The target is an HMA domain-containing protein from an unclassified Bacillus.

Target sequence, possibly a single domain of the protein: MKGREDVEQWKMIVSGLDSQESGEKILQALESVWGINKAEIDIKHREASFSYDSRMASRQDFEQAILDLGYEIESNDQQ

Starting nanobody, numbered sequentially along the chain: QVQLQESGGGLVQAGESLRLSCAASGGTISDYLMGWFRQAPGKEREFVASIRAKYGVTYAMDFVKGRFTISRDNSKNTLYLQMNSLKPEDTAVYYCAAEVVDTGDDPDPVYVYWGQGTQVTVSS

Computed backbone of the complex, before any changes:
Amino acid sequence: MKGREDVEQWKMIVSGLDSQESGEKILQALESVWGINKAEIDIKHREASFSYDSRMASRQDFEQAILDLGYEIESNDQQ
Amino acid sequence: QVQLQESGGGLVQAGESLRLSCAASGGTISDYLMGWFRQAPGKEREFVASIRAKYGVTYAMDFVKGRFTISRDNSKNTLYLQMNSLKPEDTAVYYCAAEVVDTGDDPDPVYVYWGQGTQVTVSS
């Protein structure tokens, strides 16, 4: 019961997410943002997925972590 | 359950540096996302920086980039905040925090353990 209404999930297509190295960098960046619950990377589809506590963070915080690495976000969708 | 104790606060002059420490016990910081927050008088507590202590990867707010550096020493179970080029606007109580990350398949809200805080006062 607890927490369902406070948790958001998003999926992003990330330009340059094309290797184990880039996947690890993006994953670790998402996992460093305060409020993160879980992050996953799918290199084949260039997707980064994450869930977070909306009381502590917004989607933009995670987008900025990816942008700060020098990657571009092509699209994002709420899951 | 992890307990957190900040130290290293005090009174300094603008332009000086200060290093805050946060000693953890009852838990291992490498299991957490560790963070620093601050609260100035009359303001809401605000996020400063975080570090995934296992990996050492950091995230920081724009207003502190280039001046503040978060770090940790996993062998000492201690989190640090190096604060350089301090300004009067940095005056606040600084809090150490540990975020418990839920690793289950279902998304759940996170839980946070807080320290007691250490006062930093920057005079001109």

All structures and outcomes here are computed, and no affinity has been measured.

We begin with the starting nanobody as the template, meaning the best design so far, and the edit G35D. The binder's G35, in CDR1, only grazes the target's W34. The edit is predicted to be strongly deleterious, and the variant has no reliable pose on the target. A likely reason is that aspartate puts bulk and a negative charge next to a largely nonpolar ring, where glycine asks for almost no room.

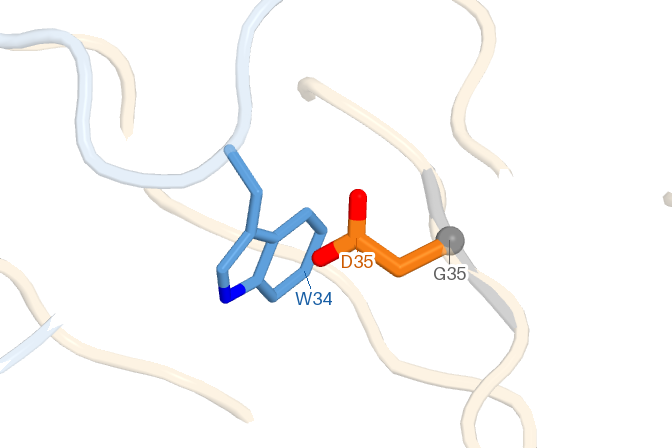
G35D laid onto the template's pose near target W34, with the old side chain in gray, the new one in orange and target residues in blue. Dashes in these pictures mark polar contacts in a single prediction; only those that persist from model to model count as bonds in the text.

Next comes D106E, in CDR3, where the aspartate makes only faint contact with the target's N37. This is predicted to be neutral. The longer glutamate lies against the target's R4 and forms a salt bridge with it, and the binder's D108 also pairs with R4. Such charge pairs may be too exposed to water to add much. We keep D106.

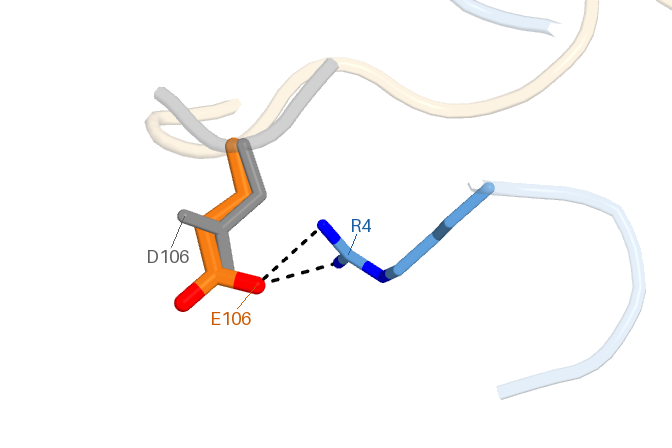
The D106E edit, shown with target R4.

V110I lengthens a CDR3 side chain that rests on the target's D53 and M56, at a position whose backbone hydrogen-bonds to D53. The prediction is again neutral. Isoleucine stays on M56 and picks up the target's N37, but gives up D53. This looks like an even trade, and the template is unchanged.

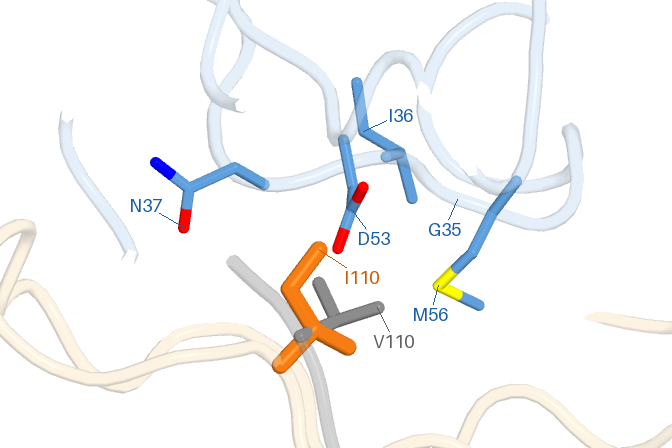
V110I among target G35, I36, N37, D53 and M56.

Now consider E99D, also in CDR3. The glutamate lies against the target's W34 and G35 and hydrogen-bonds to the backbone of that G35. Shortening it is predicted to be severely deleterious, and no convincing complex emerges. Aspartate has the same charge with one less methylene, so the problem is probably reach: it may be too short to cover the ring and meet the backbone.

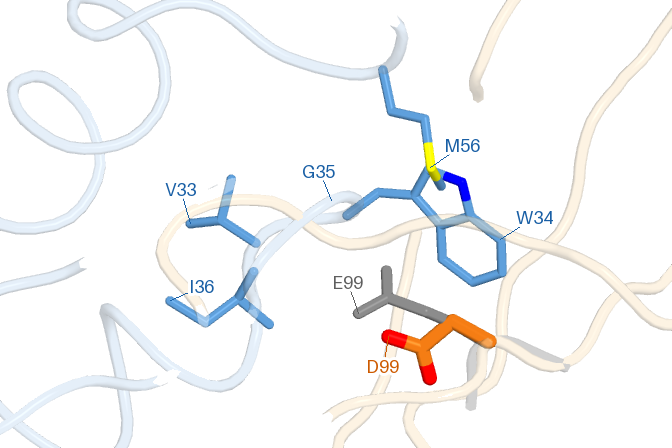
E99D placed on the template's pose, beside target V33 to I36 and M56.

With V112Q we change another CDR3 residue that sits against the target's W34. The predicted effect is strongly deleterious, leaving the binding mode uncertain. Valine offers the tryptophan a compact, greasy surface, whereas glutamine is longer and ends in an amide that would probably be costly to bury there.

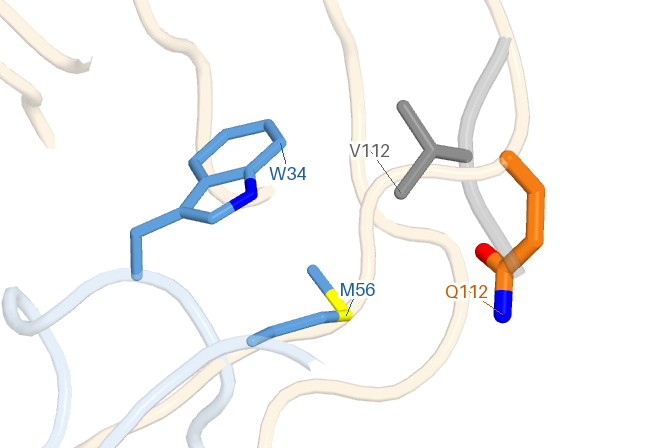
V112Q overlaid on the template's pose, with target W34 and M56.

G35P returns to the CDR1 glycine at the edge of the target's W34. It is predicted to be deleterious. Proline does pack against W34, and new polar contacts appear: binder R52 forms a salt bridge with target E31, binder Y55 hydrogen-bonds to E31, and binder E99 bonds to the backbone of target I36. However, the binder's Y59 comes off target V33, and its A97 comes off W34. The rigid proline may disturb the fit around the tryptophan by more than those bonds repay.

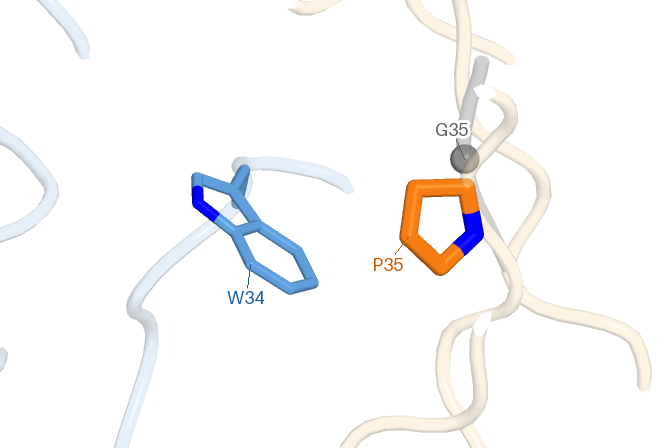
G35P next to target W34.

Two residues earlier in CDR1, we try L33F. The leucine touches the target's S32, at the end of a helix, and W34, in the loop that follows. The predicted outcome is heavily deleterious, and the variant cannot be placed with confidence. Stacking an aromatic ring on tryptophan is often favorable, but this space may be too tight for a broad, rigid side chain.

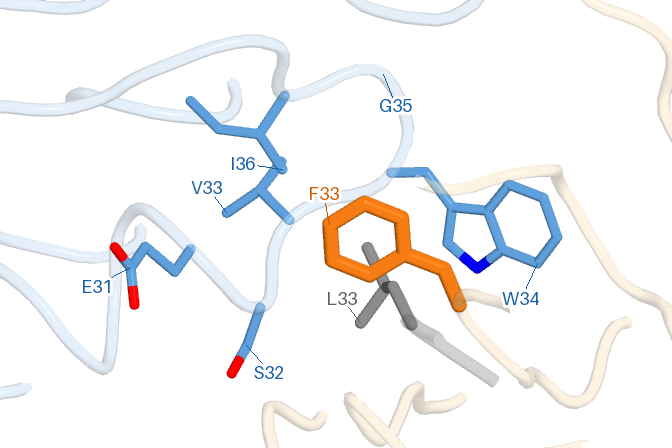
L33F with the target stretch from E31 to I36.

L33W replaces the same leucine, between target S32 and W34, with tryptophan. This too is predicted to be strongly deleterious, with no dependable pose. The indole is larger than a phenyl ring, so crowding would account for both results.

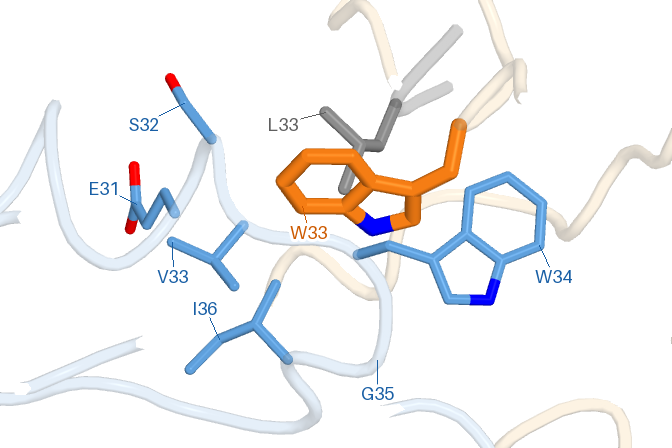
L33W alongside target residues E31 through I36.

In CDR2, S50N alters a serine that hydrogen-bonds to the backbone of the target's S32. A large deleterious effect is predicted, and the complex is no longer well defined. Asparagine can also make hydrogen bonds, but a backbone partner has little freedom to adjust, and the bigger amide probably cannot match the distance and angle of the small hydroxyl.

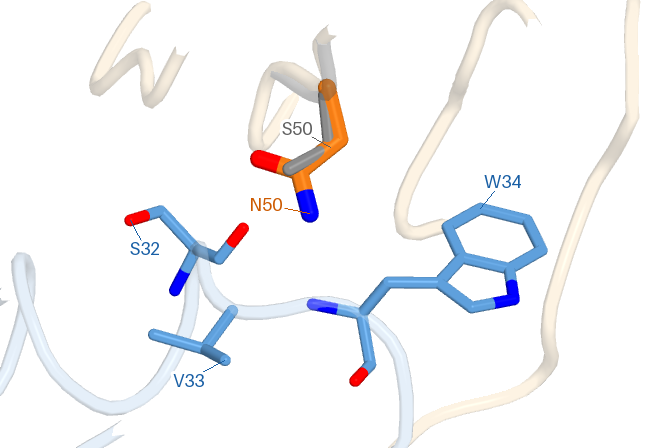
S50N superimposed on the template's pose, near target S32, V33 and W34.

The edit M34F concerns a CDR1 methionine that scarcely meets the target's W34. It is predicted to be sharply deleterious, and yields no trustworthy pose. So faint a contact does not explain this. In nanobodies this residue usually points into the core, so phenylalanine might distort the support for the neighboring binding residues.

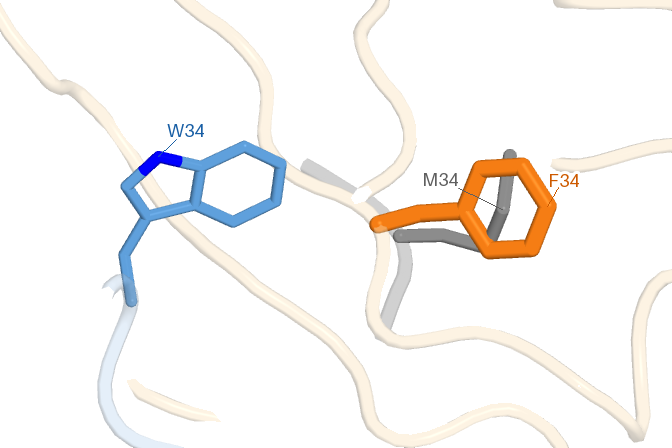
M34F laid onto the template's pose, with target W34.

P107Q takes us to the middle of CDR3, where the proline leans on the target's V7 and Q9. The prediction is strongly deleterious, with the nanobody's placement left unresolved. Proline restricts the backbone as well as supplying a nonpolar surface, so glutamine could both weaken the packing and loosen this long loop.

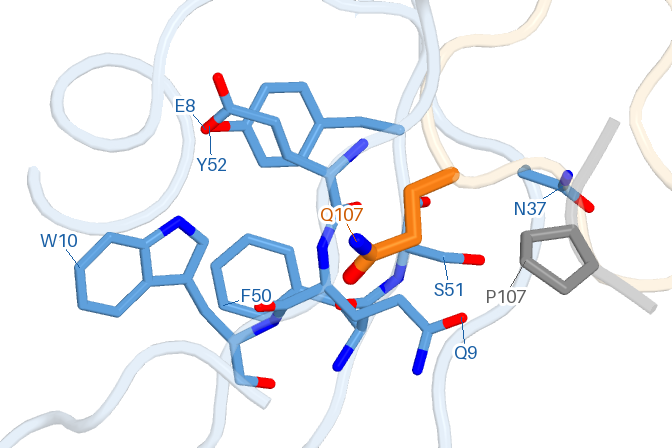
P107Q on the template's pose, with nearby target residues including Q9, W10, N37 and Y52.

V57A trims a CDR2 valine that lies on the target's helix at Q28 and S32. It comes out neutral in the prediction. Alanine still reaches Q28 but no longer packs on S32, which suggests that the extra methyl groups bring little net benefit in this template. The valine stays.

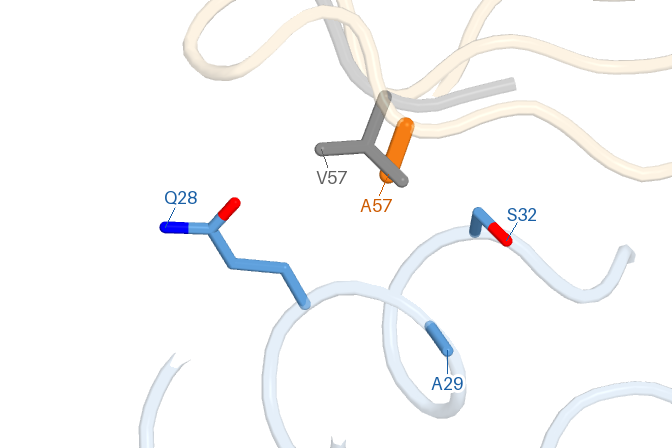
V57A facing target Q28, A29 and S32.

L33M puts an unbranched side chain in place of the CDR1 leucine that contacts target S32 and W34. This is predicted to be deleterious, though less so than the aromatic edits. Methionine keeps both partners and adds target V33. The binder's R52 swaps its packing on target E31 for a hydrogen bond to that residue's backbone, and the backbone of binder V57 bonds to S32. The added contacts do not account for the decline. Perhaps a flexible chain can squeeze in where a ring cannot, yet fits less snugly than leucine.

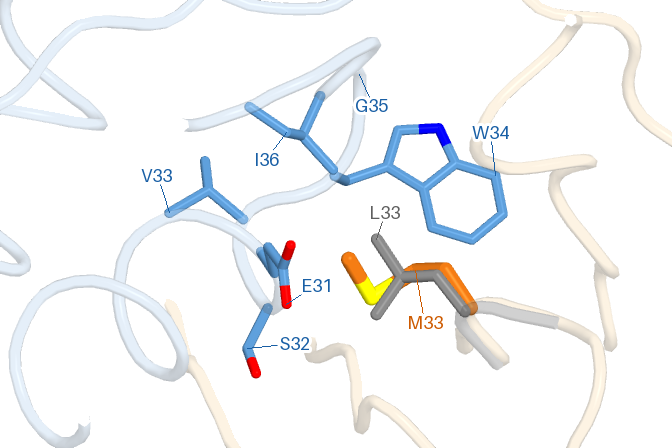
L33M against the target segment E31 to I36.

T58Y changes a CDR2 threonine that just brushes the target's S32. Its predicted effect is severely deleterious, and no credible pose remains. The original contact offers little explanation, although a large ring replacing a β-branched residue might shift this part of CDR2 or obstruct its approach to the helix.

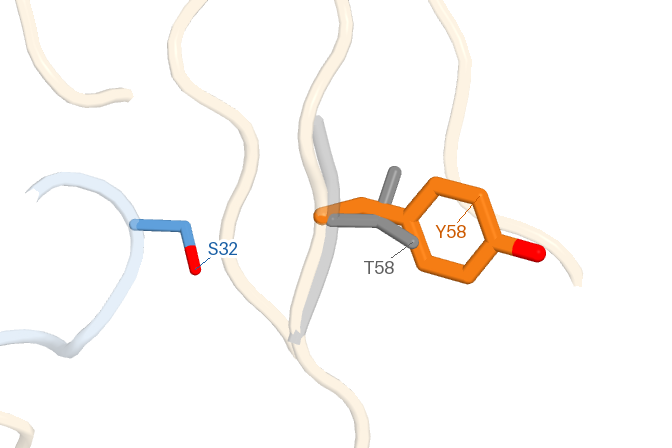
T58Y overlaid on the template's pose, near target S32.

With E99R, we reverse the charge of the CDR3 glutamate that lies on target W34 and G35 and bonds to the G35 backbone. The edit is predicted to be beneficial. Arginine still packs against W34 and now hydrogen-bonds to the backbone of both W34 and I36. The binder's V101 settles onto target I36, while its V110 lets go of target D53 and M56. Arginine's long stem can probably cover the ring while its tip donates hydrogen bonds to backbone carbonyls, a reading that also fits the result with the short aspartate. The E99R variant becomes the template.

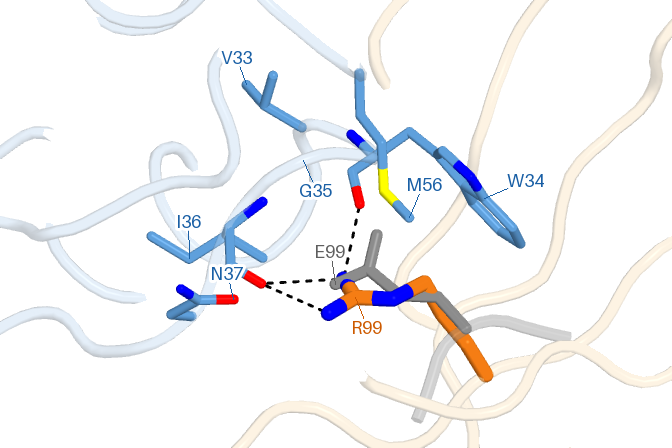
E99R with target residues V33 to N37 and M56.

On this template we try A98M, at a CDR3 alanine that is only marginally in touch with the target's W34. The result is predicted to be neutral. Methionine makes no more of that contact than alanine does, so its extra length presumably points away from the target. We retain A98.

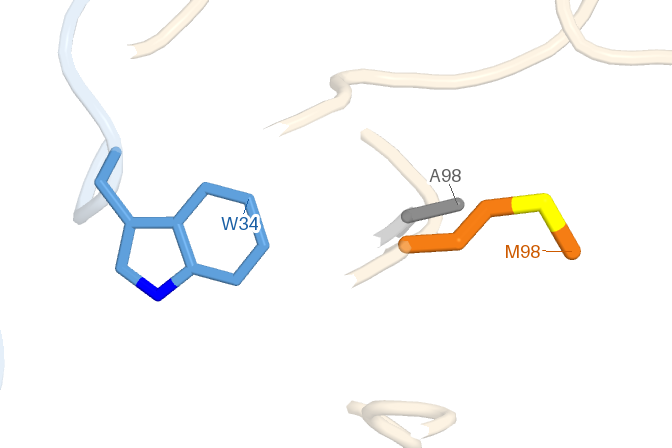
A98M in the vicinity of target W34.

V57A now comes up with R99 in place, again shortening the CDR2 valine that rests on target Q28 and S32. This time it is predicted to be beneficial. Alanine keeps the contact with Q28, and the backbone of the binder's T58 gains a hydrogen bond to S32. The smaller side chain may let CDR2 draw closer to the helix. That bond did not appear when V57A was made alone, so the value of the edit seems to depend on the arginine. The template now carries E99R+V57A.

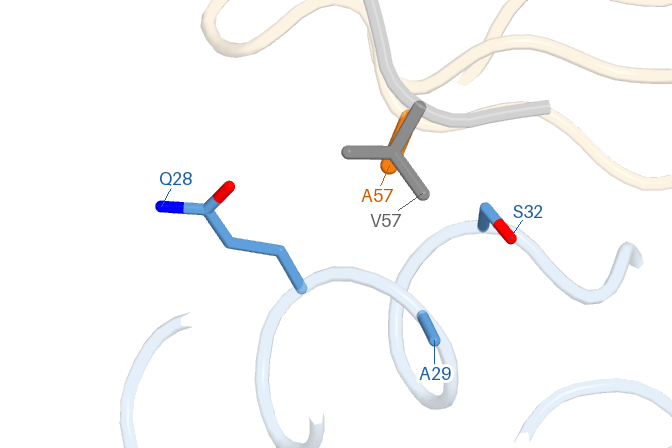
V57A in the template containing R99, with target Q28, A29 and S32.

G35A adds a methyl group to the CDR1 glycine that skims the target's W34. Here the prediction is neutral. Alanine packs against the tryptophan, and the binder's P107 gains a contact with target R4. Taken with the aspartate and proline trials on the earlier template, this suggests room for a methyl group, but poor tolerance of anything larger, charged or rigid. Glycine remains.

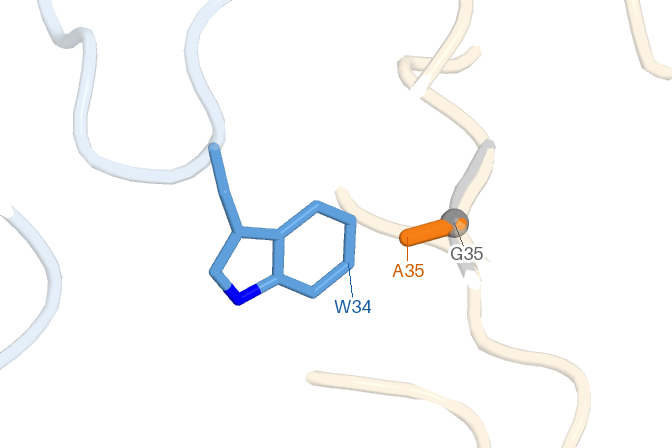
G35A beside target W34.

We also revisit L33F on the E99R+V57A template, where the leucine still touches target S32 and W34. It is predicted to be strongly deleterious, and again there is no reliable pose. The edits in CDR2 and CDR3 apparently do nothing to make room for a ring here, so L33 stays.

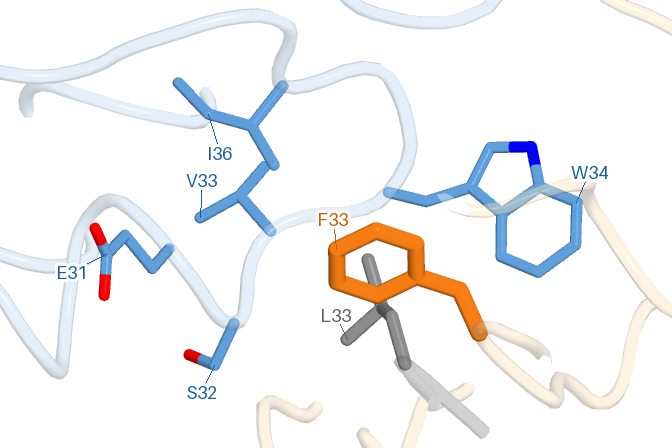
L33F in the E99R+V57A template, with target E31 to W34 and I36.

The best design overall is therefore E99R+V57A, and its predicted interface is confidently placed and much better than the one we started with.

Final nanobody sequence: QVQLQESGGGLVQAGESLRLSCAASGGTISDYLMGWFRQAPGKEREFVASIRAKYGATYAMDFVKGRFTISRDNSKNTLYLQMNSLKPEDTAVYYCAARVVDTGDDPDPVYVYWGQGTQVTVSS

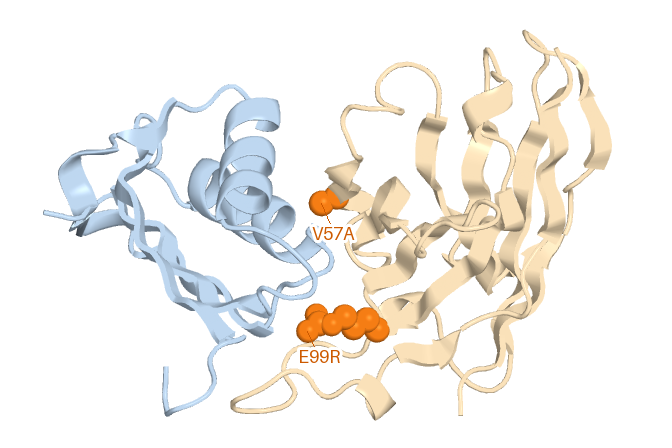
The whole final complex, with the target in pale blue, the binder in pale orange and the changed side chains, A57 and R99, as orange spheres.

So what does this target want from a binder? Above all, the predictions favor a close-fitting, mostly nonpolar pocket for its W34. In the final design, the binder lines that pocket with L33, the framework aromatics F37 and F47, A97, V112 and the stem of R99. Position 33 does best with leucine, position 112 prefers valine to glutamine, and position 35 is best left as glycine or alanine.

Around that pocket, the predictions favor hydrogen bonds to the target's backbone. Binder position 99 suits a long donor: in the final model, arginine bonds to the backbone of target W34 and I36, also bonds to N37 and packs on M56, while binder V101 covers I36. Position 50 suits a small hydroxyl that can meet the backbone of target S32. With R99 present, a small residue at binder position 57 is favored, and the T58 backbone bonds to S32 as well.

The rim of the final model is completed by binder R52 and Y55, which rest on target E31 and Q28. Binder Y59 packs on target V33, D61, Q64 and A65 and hydrogen-bonds to D61, and framework K65 forms a salt bridge with target D68. None of these rim residues is edited in the trials, so their individual worth is unknown.

The predictions argue against aromatic rings at binder positions 33, 34 and 58, aspartate or proline at 35, asparagine at 50, aspartate at 99, and glutamine in place of P107 or V112. They give little reward for the added salt bridges to target R4, or for extra contacts as such. What they favor is a snug fit around the target's W34, with well-placed hydrogen bonds to the backbone on either side of it.